The binder covered a surface of Xylella fastidiosa guanylate kinase made up of an exposed strand edge, the loop that follows it, and neighbouring helices with both hydrophobic and charged side chains. It was a 72-residue minibinder whose first strand paired with that edge, flanked by its first and third helices. All structures and binding effects here were predicted by a model, so experiments might show something different.

Target sequence: MRGTLYIVSASSGTGKSSIVNATLERDQQIALSISFTSRQPRPNERHAQHYYFVSADEFQRMIEAGDFFEYALVHGDWKGTARQSVEPQLAAGHDVLLEIDWQGARQVRSKIPDAISIFILPPSRAALEERLRKRGQDSEEVIHLRLAAAHEEMAHYDEFDYTIINEHFETAVSEMSAIFTASRLRRQTQKIRHANLIQTLLTP

Starting binder: MVNVRFSAEEVVLLRKRGSGELERRKRSVLDFLASRGYSVDDEDGLYFEMSLKDAQELSRLIRELLEARRRQ

Computed backbone of the complex, before any changes:
Amino acid sequence: MRGTLYIVSASSGTGKSSIVNATLERDQQIALSISFTSRQPRPNERHAQHYYFVSADEFQRMIEAGDFFEYALVHGDWKGTARQSVEPQLAAGHDVLLEIDWQGARQVRSKIPDAISIFILPPSRAALEERLRKRGQDSEEVIHLRLAAAHEEMAHYDEFDYTIINEHFETAVSEMSAIFTASRLRRQTQKIRHANLIQTLLTP
Amino acid sequence: MVNVRFSAEEVVLLRKRGSGELERRKRSVLDFLASRGYSVDDEDGLYFEMSLKDAQELSRLIRELLEARRRQ
């Protein structure tokens, strides 16, 4: 039985990665997809753990070969989700989660229309602004641009199957976990998983 | 079409006047964007869509800009 693909997107400042990490600690059936990037690793990053780090030339060859579900030019470097990071896991029956932005989500949904998509919103504009201002010694101009970017990202929430408001962290984690559980209870999934039981129950 | 995203810090860098090699590299990026109808001076200066060929050229120009910044 093929696994389910999940997409999680959010604007900056919403705590997406924390929610995803906590949820994946609870749910061992879901693997986080490792993205490809053409940027150099940071000191605390490792190949095949945080990213698959490749040259720009290699990334270009992968684009031409059709190897990506989605890719973009991000801060001057290429980033993308390769088929090889996703399809073998799904074929083996493991669920896969992509942490990508709304533009990447559109690209993935065009290729895998039954993917389940989740957007995370902050609990208020004030909470979002406070978090973006507390990132350090940034100028007012940088903060303004980050807020504009977050607003643009949040404007696409309604392209997603589910919306989670991250007001209370543990609630948001439980809500994401509930989506995963509900997906496993779908009729088509349960029909395959419990075929012998169902056949027994339906036999006169 | 390829989605392209600048950081807020990159947009601010491109908006500020500089001198020397850094200014020349900033100008190269800005001239390229302007020739395709884009600007970093408005509210939408962080997100672009462009052809793969254009995104490849922009990647090269940004890389050269960031290298020049590291030398300053």
């Amino acid at each position: 039985m093929r696994g389910t693909l999940y997409i999680v997107s959010a604007s900056s400042g919403t705590g997406k990665s924390s929610i995803v990490n906590a949820t994946l600690e609870r749910d061992q059936q879901i693997a986080l997809s490792i993205s490809f990037t053409s940027r150099q690793p940071r000191p605390n990053e490792r190949h095949a753990q945080h990213y698959y780090f490749v040259s720009a030339d290699e990334f270009q060859r992968m684009i031409e070969a059709g190897d990506f579900f989605e890719y973009a030019l991000v801060h001057g470097d290429w980033k993308g989700t390769a088929r090889q990071s996703v399809e073998p896991q799904l074929a083996a029956g493991h669920d896969v989660l992509l942490e990508i932005d709304w533009q990447g989500a559109r690209q993935v949904r065009s290729k895998i229309p039954d993917a389940i998509s989740i957007f995370i919103l902050p609990p208020s504009r004030a909470a979002l602004e406070e978090r973006l201002r507390k990132r350090g010694q940034d100028s007012e101009e940088v903060i303004h641009l980050r807020l504009a970017a977050a607003h643009e990202e949040m404007a696409h929430y309604d392209e997603f199957d589910y919306t989670i408001i991250n007001e209370h962290f543990e609630t948001a984690v439980s809500e994401m976990s509930a989506i995963f559980t509900a997906s496993r209870l779908r009729r088509q999934t349960q029909k395959i998983r419990h075929a012998n039981l169902i056949q027994t129950l339906l036999t006169p | 079409m390829v989605n392209v995203r600048f950081s807020a810090e990159e947009v601010v860098l491109l908006r500020k006047r500089g001198s020397g090699e850094l200014e020349r590299r900033k100008r190269s990026v800005l001239d390229f964007l302007a020739s395709r109808g884009y600007s970093v001076d408005d509210e939408d200066g962080l997100y672009f869509e462009m052809s793969l060929k254009d995104a490849q050229e922009l990647s090269r120009l940004i890389r050269e800009l960031l290298e020049a910044r590291r030398r300053q």

Each variant was made from the best design so far, called the template, and compared with it.

## Variant 1: A55K

Ala55, in the binder's third helix, rested against target Trp78. With lysine there, the design ranked far worse. No reliable pose emerged, but a long, charged side chain plausibly could not fit where a methyl group had met the indole ring.

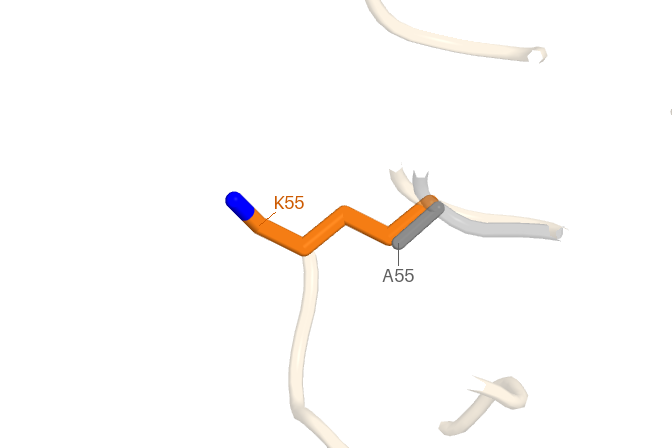
A55K with the old binder overlaid on the new pose, in the close-up colours of gray (old side chain), orange (new) and blue (target residues, none near enough here). Here and below, any dashes link polar atoms that lie close in one sampled model; the text follows the consensus of the predictions, so the two can differ.

## Variant 2: S59E

Ser59, one turn further along, touched target Leu73 and hydrogen-bonded to the Gly76 backbone. Predicted affinity was about the same with glutamate, and the template stayed. Glu59 lost the hydrogen bond but lay against target Leu73 and Trp78, while binder Ala55 lost its Trp78 contact, suggesting an even trade.

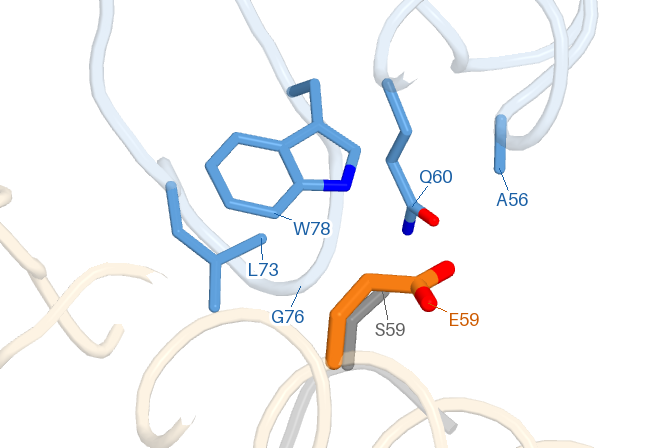
S59E with target Leu73, Gly76 and Trp78.

## Variant 3: L46I

Leu46, in a binder loop, leaned on target Leu145 and Ala149. The isoleucine variant ranked about level and was not kept. Ile46 only grazed those residues, so close packing here seemed to matter little.

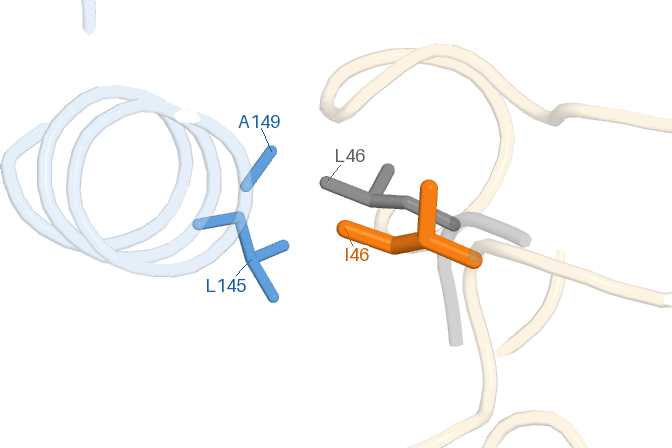
L46I beside target Leu145 and Ala149.

## Variant 4: N3V/A8E/L46W

Asn3, in the binder's first strand, paired with the backbone of target Leu73 and hydrogen-bonded to Gln103. First-helix Ala8 touched target Val142 and Leu145, and Leu46 touched target Leu145 and Ala149. The combination was a far poorer predicted binder.

Val3 kept the pairing but lost the Gln103 hydrogen bond, Glu8 lay against target Leu145 and Arg146, and Trp46 added target Ala148. Binder Arg15 also lost its salt bridge to target Glu141. Placing a charge on a hydrophobic patch may have hurt, though no edit was isolated.

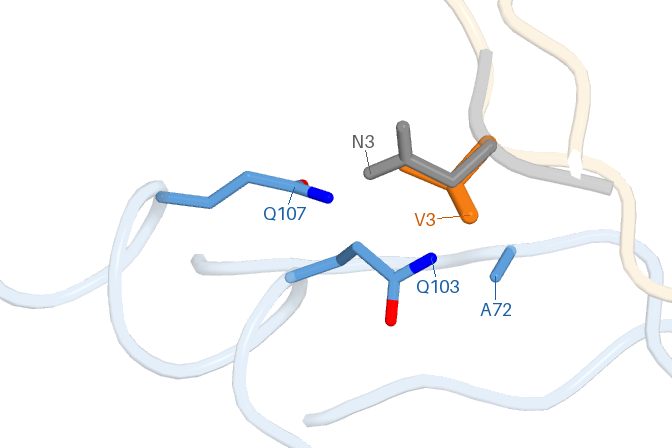
N3V with target Ala72, Gln103 and Gln107.

## Variant 5: Q56I/R69A

In the third helix, Gln56 brushed target Gln60 and Trp78, while Arg69 had no lasting target contact. The predicted effect was slightly positive, and this became the template. Ile56 settled against target Gln60, and Ala69 stayed clear of the interface. Better packing was a possible reason, but either edit could have contributed.

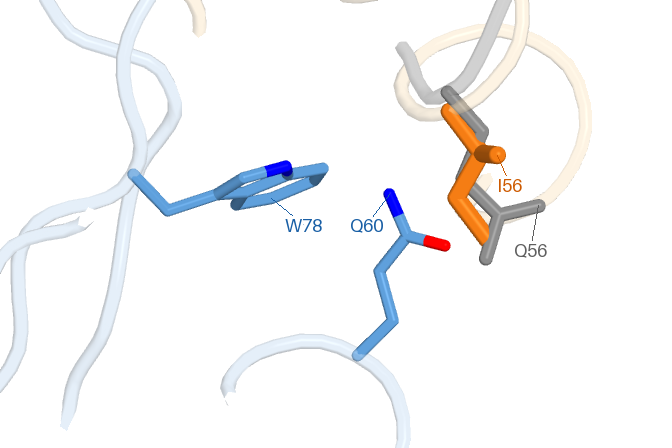
Q56I near target Gln60 and Trp78.

## Variant 6: E43D/I56E

Binder loop residue Glu43 hydrogen-bonded to target His144, and Ile56 contacted target Gln60. Predicted affinity came out far lower. The shorter Asp43 lost its bond, and Glu56, still touching Gln60, sat close to target Glu64. Binder Tyr47 also lost its hydrogen bond to target Glu153. Both charge repulsion and the missing bonds were plausible causes.

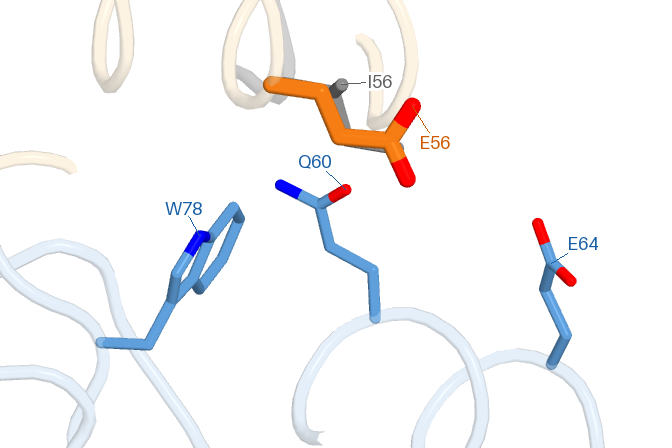
I56E with target Gln60, Glu64 and Trp78.

## Variant 7: N3M/R5F/S7N

Asn3 bonded to target Leu73 and Gln103. Its strand neighbour Arg5 paired with the backbone of target Leu73 and His75 and formed salt bridges to Asp101 and Glu153, while loop residue Ser7 touched target His75. This variant ranked far worse.

Strand pairing survived, Phe5 met target Ala72, Val74 and Gln103, and the Asn7 backbone bonded to His75. However, the salt bridges and the Gln103 hydrogen bond disappeared, suggesting that hydrophobic side chains were poor substitutes beside these polar residues.

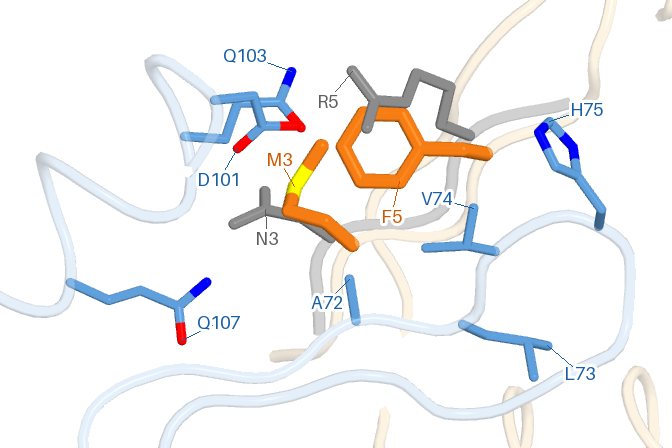
R5F and N3M with target residues including Val74, Asp101 and Gln103.

## Variant 8: K16H

Lys16, in the loop after the first helix, had no consistent target partner. The predicted effect of histidine was neutral, and it was not carried forward. His16 hydrogen-bonded to target Glu141, but binder Arg5 lost its bridge to target Asp101, perhaps cancelling the gain.

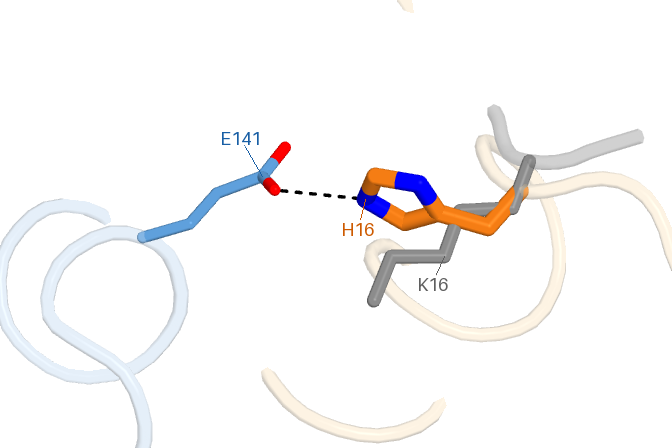
K16H beside target Glu141.

## Variant 9: V12I/I56E

First-helix Val12 lay against target Glu141 and Val142, and Ile56 against target Gln60. The result was a much poorer predicted binder. Ile12 additionally reached target Leu145, while Glu56 again approached target Glu64, and the binder's polar bonds to Gln103 and Asp101 were lost. A second large drop involving I56E pointed toward repulsion, although that edit was never tested alone.

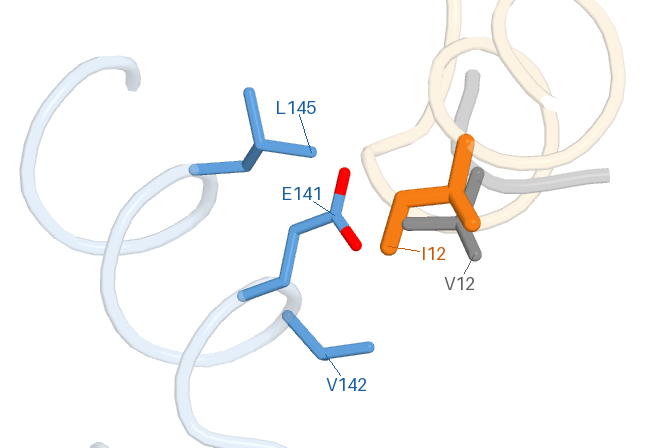
V12I with target Glu141, Val142 and Leu145.

## Variant 10: S7Q/R15D/A55M

Ser7 touched target His75, first-helix Arg15 formed a salt bridge with target Glu141, and Ala55 met target Trp78. The predicted effect was strongly negative, with no trustworthy pose to inspect. Aspartate could have repelled Glu141, and methionine, like lysine earlier, may have been too large at position 55.

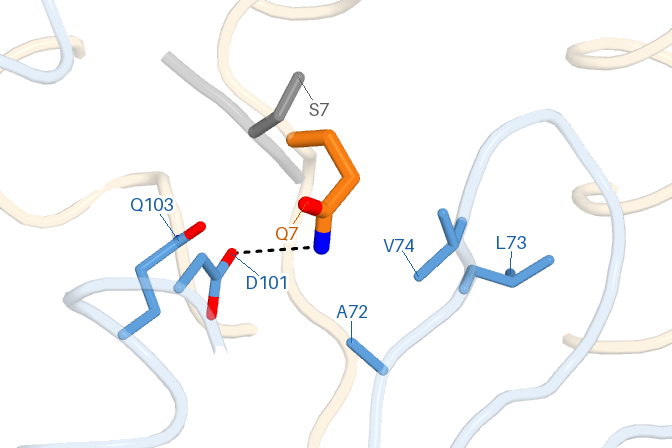
S7Q, with the old binder overlaid on the new pose, near target Leu73, Val74, Asp101 and Gln103.

## Variant 11: F6L

Phe6, in the first strand, made only glancing contact with target His75. Leucine ranked slightly better and entered the template. It too just skimmed His75, and although binder Leu52 gained contact with target Trp78, the local contacts offered no clear explanation.

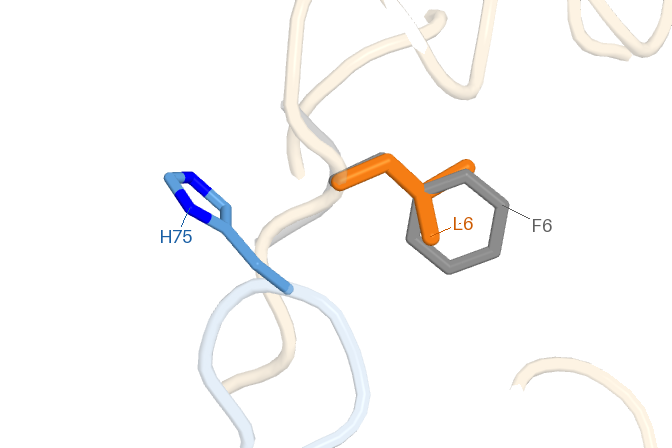
F6L near target His75.

## Variant 12: E10S

Glu10, in the first helix, rested on target His75. Serine made predicted affinity far lower. It hydrogen-bonded to His75, but the pose shifted and binder Asn3 left target Gln103 for Tyr71. A longer side chain may have been needed to hold the binder in position.

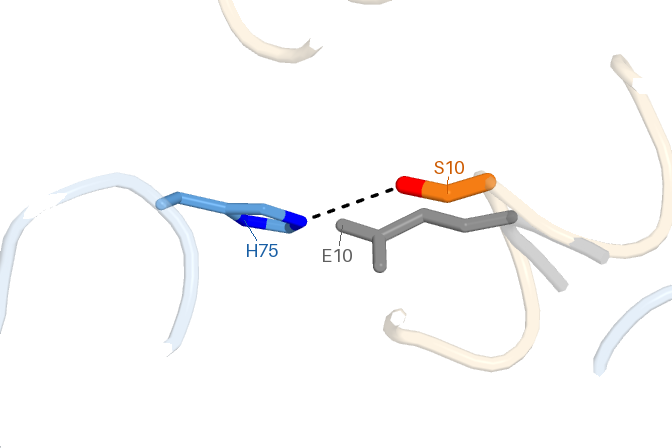
E10S and target His75, with the old binder overlaid on the new pose.

## Variant 13: R5L/A8Y/E10S

Besides its strand pairing, Arg5 touched target Val74 and bridged to Asp101 and Glu153. Ala8 sat on target Val142 and Leu145, and Glu10 on target His75. Together the edits ranked far worse.

Leu5 kept the pairing without the salt bridges, Tyr8 spread from target His75 to Ala149, and Ser10 had no stable contact. E10S had been damaging alone and might have sufficed, leaving the other edits' effects uncertain.

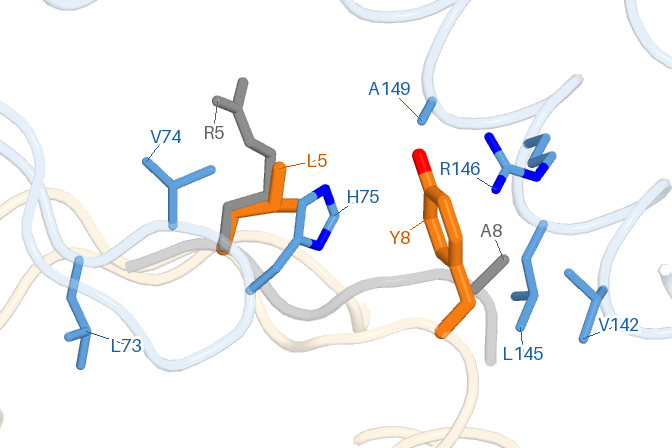
R5L and A8Y with target residues including Val74, His75, Leu145 and Arg146.

## Variant 14: D44S

Asp44 sat in a binder loop without a persistent target contact. Serine gave a slightly better predicted binder, which became the template. Ser44 did not engage the target either, so contacts did not explain the gain.

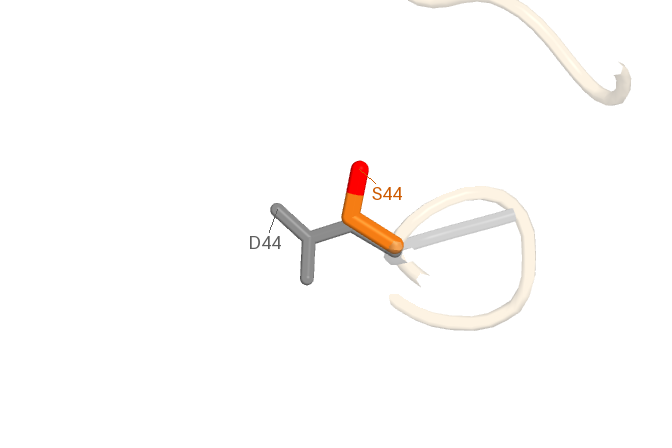
D44S, with no target residue near enough to draw.

## Variant 15: L6F

This edit returned Leu6, which skimmed target His75, to phenylalanine. Predicted affinity was essentially unchanged, and the template kept leucine. Phe6 was just as peripheral, suggesting that the earlier preference for leucine was marginal.

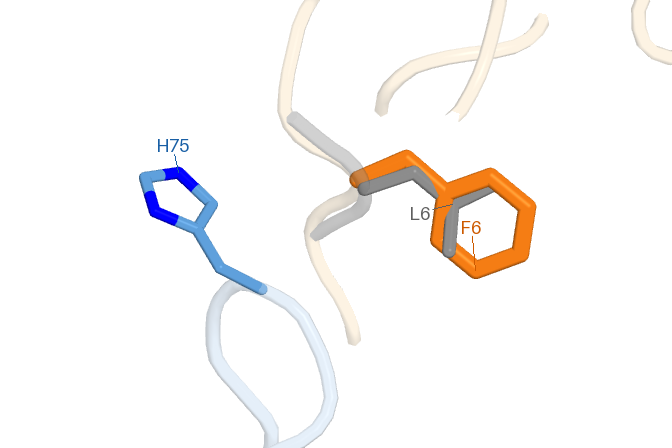
L6F near target His75.

## Variant 16: E9K

First-helix Glu9 touched target Val142 and formed a salt bridge with Arg146, but also lay near target Asp138. The charge reversal ranked about the same and was not kept. Lys9 bridged to Asp138 and lay near Arg146, so either charge apparently met both attraction and repulsion.

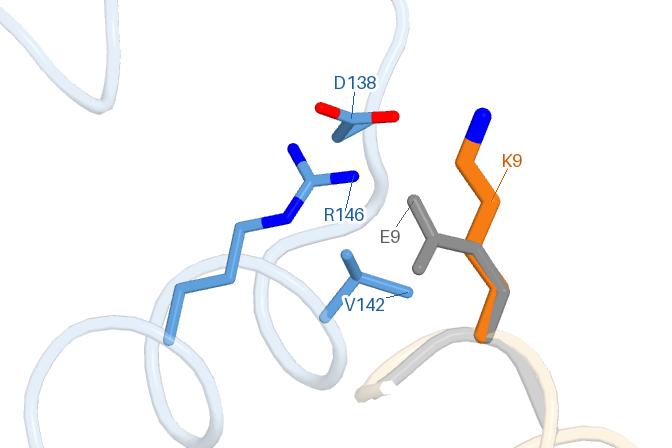
E9K with target Asp138, Val142 and Arg146.

## Variant 17: L6F/E10Q/K26R

Leu6 grazed target His75, Glu10 rested on it, and second-helix Lys26 had no regular target contact. Predicted affinity was higher, and all three edits were kept.

Gln10 preserved the packing and added a hydrogen bond to the His75 backbone, while Phe6 remained peripheral and Arg26 did not engage the target. Since L6F alone had been neutral, E10Q was the most plausible contributor, but it was not separated from K26R.

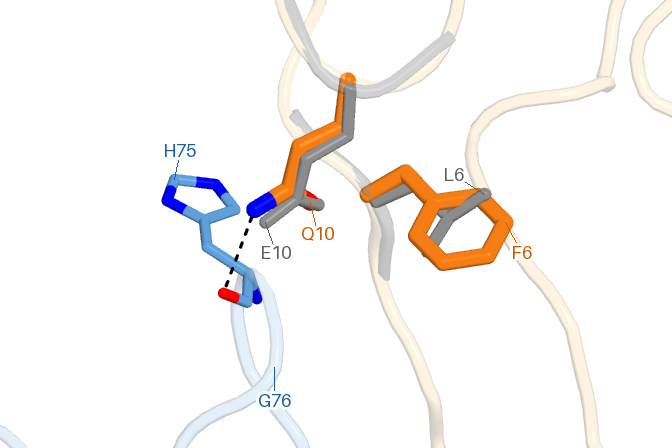
E10Q and L6F with target His75 and Gly76.

## What the predictions favored

Variant 17 was the best design overall and ranked far better than the start, with a confidently predicted interface. Its net edits were E10Q/K26R/D44S/Q56I/R69A.

Final binder: MVNVRFSAEQVVLLRKRGSGELERRRRSVLDFLASRGYSVDDESGLYFEMSLKDAIELSRLIRELLEAARRQ

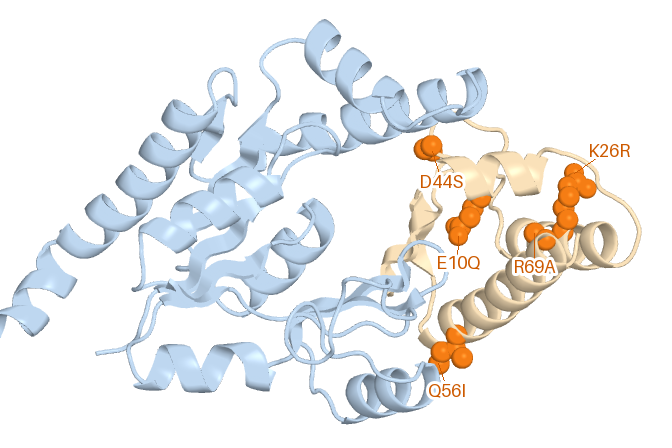
The final complex, with the target pale blue, the binder pale orange and side chains that differ from the start as orange spheres.

The predictions favored a binder strand paired with target Leu73 and His75, with hydrophobic Val2 and Val4 covering target Tyr71, Trp78 and Leu73. Polar side chains completed it: Asn3 for target Gln103, and Arg5 for target Asp101 and Glu153.

In the first helix, the best design had small hydrophobic residues at 8, 11 and 12 over target Val142 and Leu145, Arg15 opposite target Glu141, and a long polar residue at 10 against target His75. Binder Tyr47 bonded to target Glu153. In the third helix, the predictions favored alanine at 55 against target Trp78 and an uncharged residue such as isoleucine at 56.

Binder positions 6, 9, 16, 46 and 59 tolerated the single edits tried. The clearest things to avoid were lysine at 55 and serine at 10. On the weaker evidence of combined edits, the predictions also disfavored acidic residues at 8, 15 and 56, and hydrophobic replacements at 3 and 5.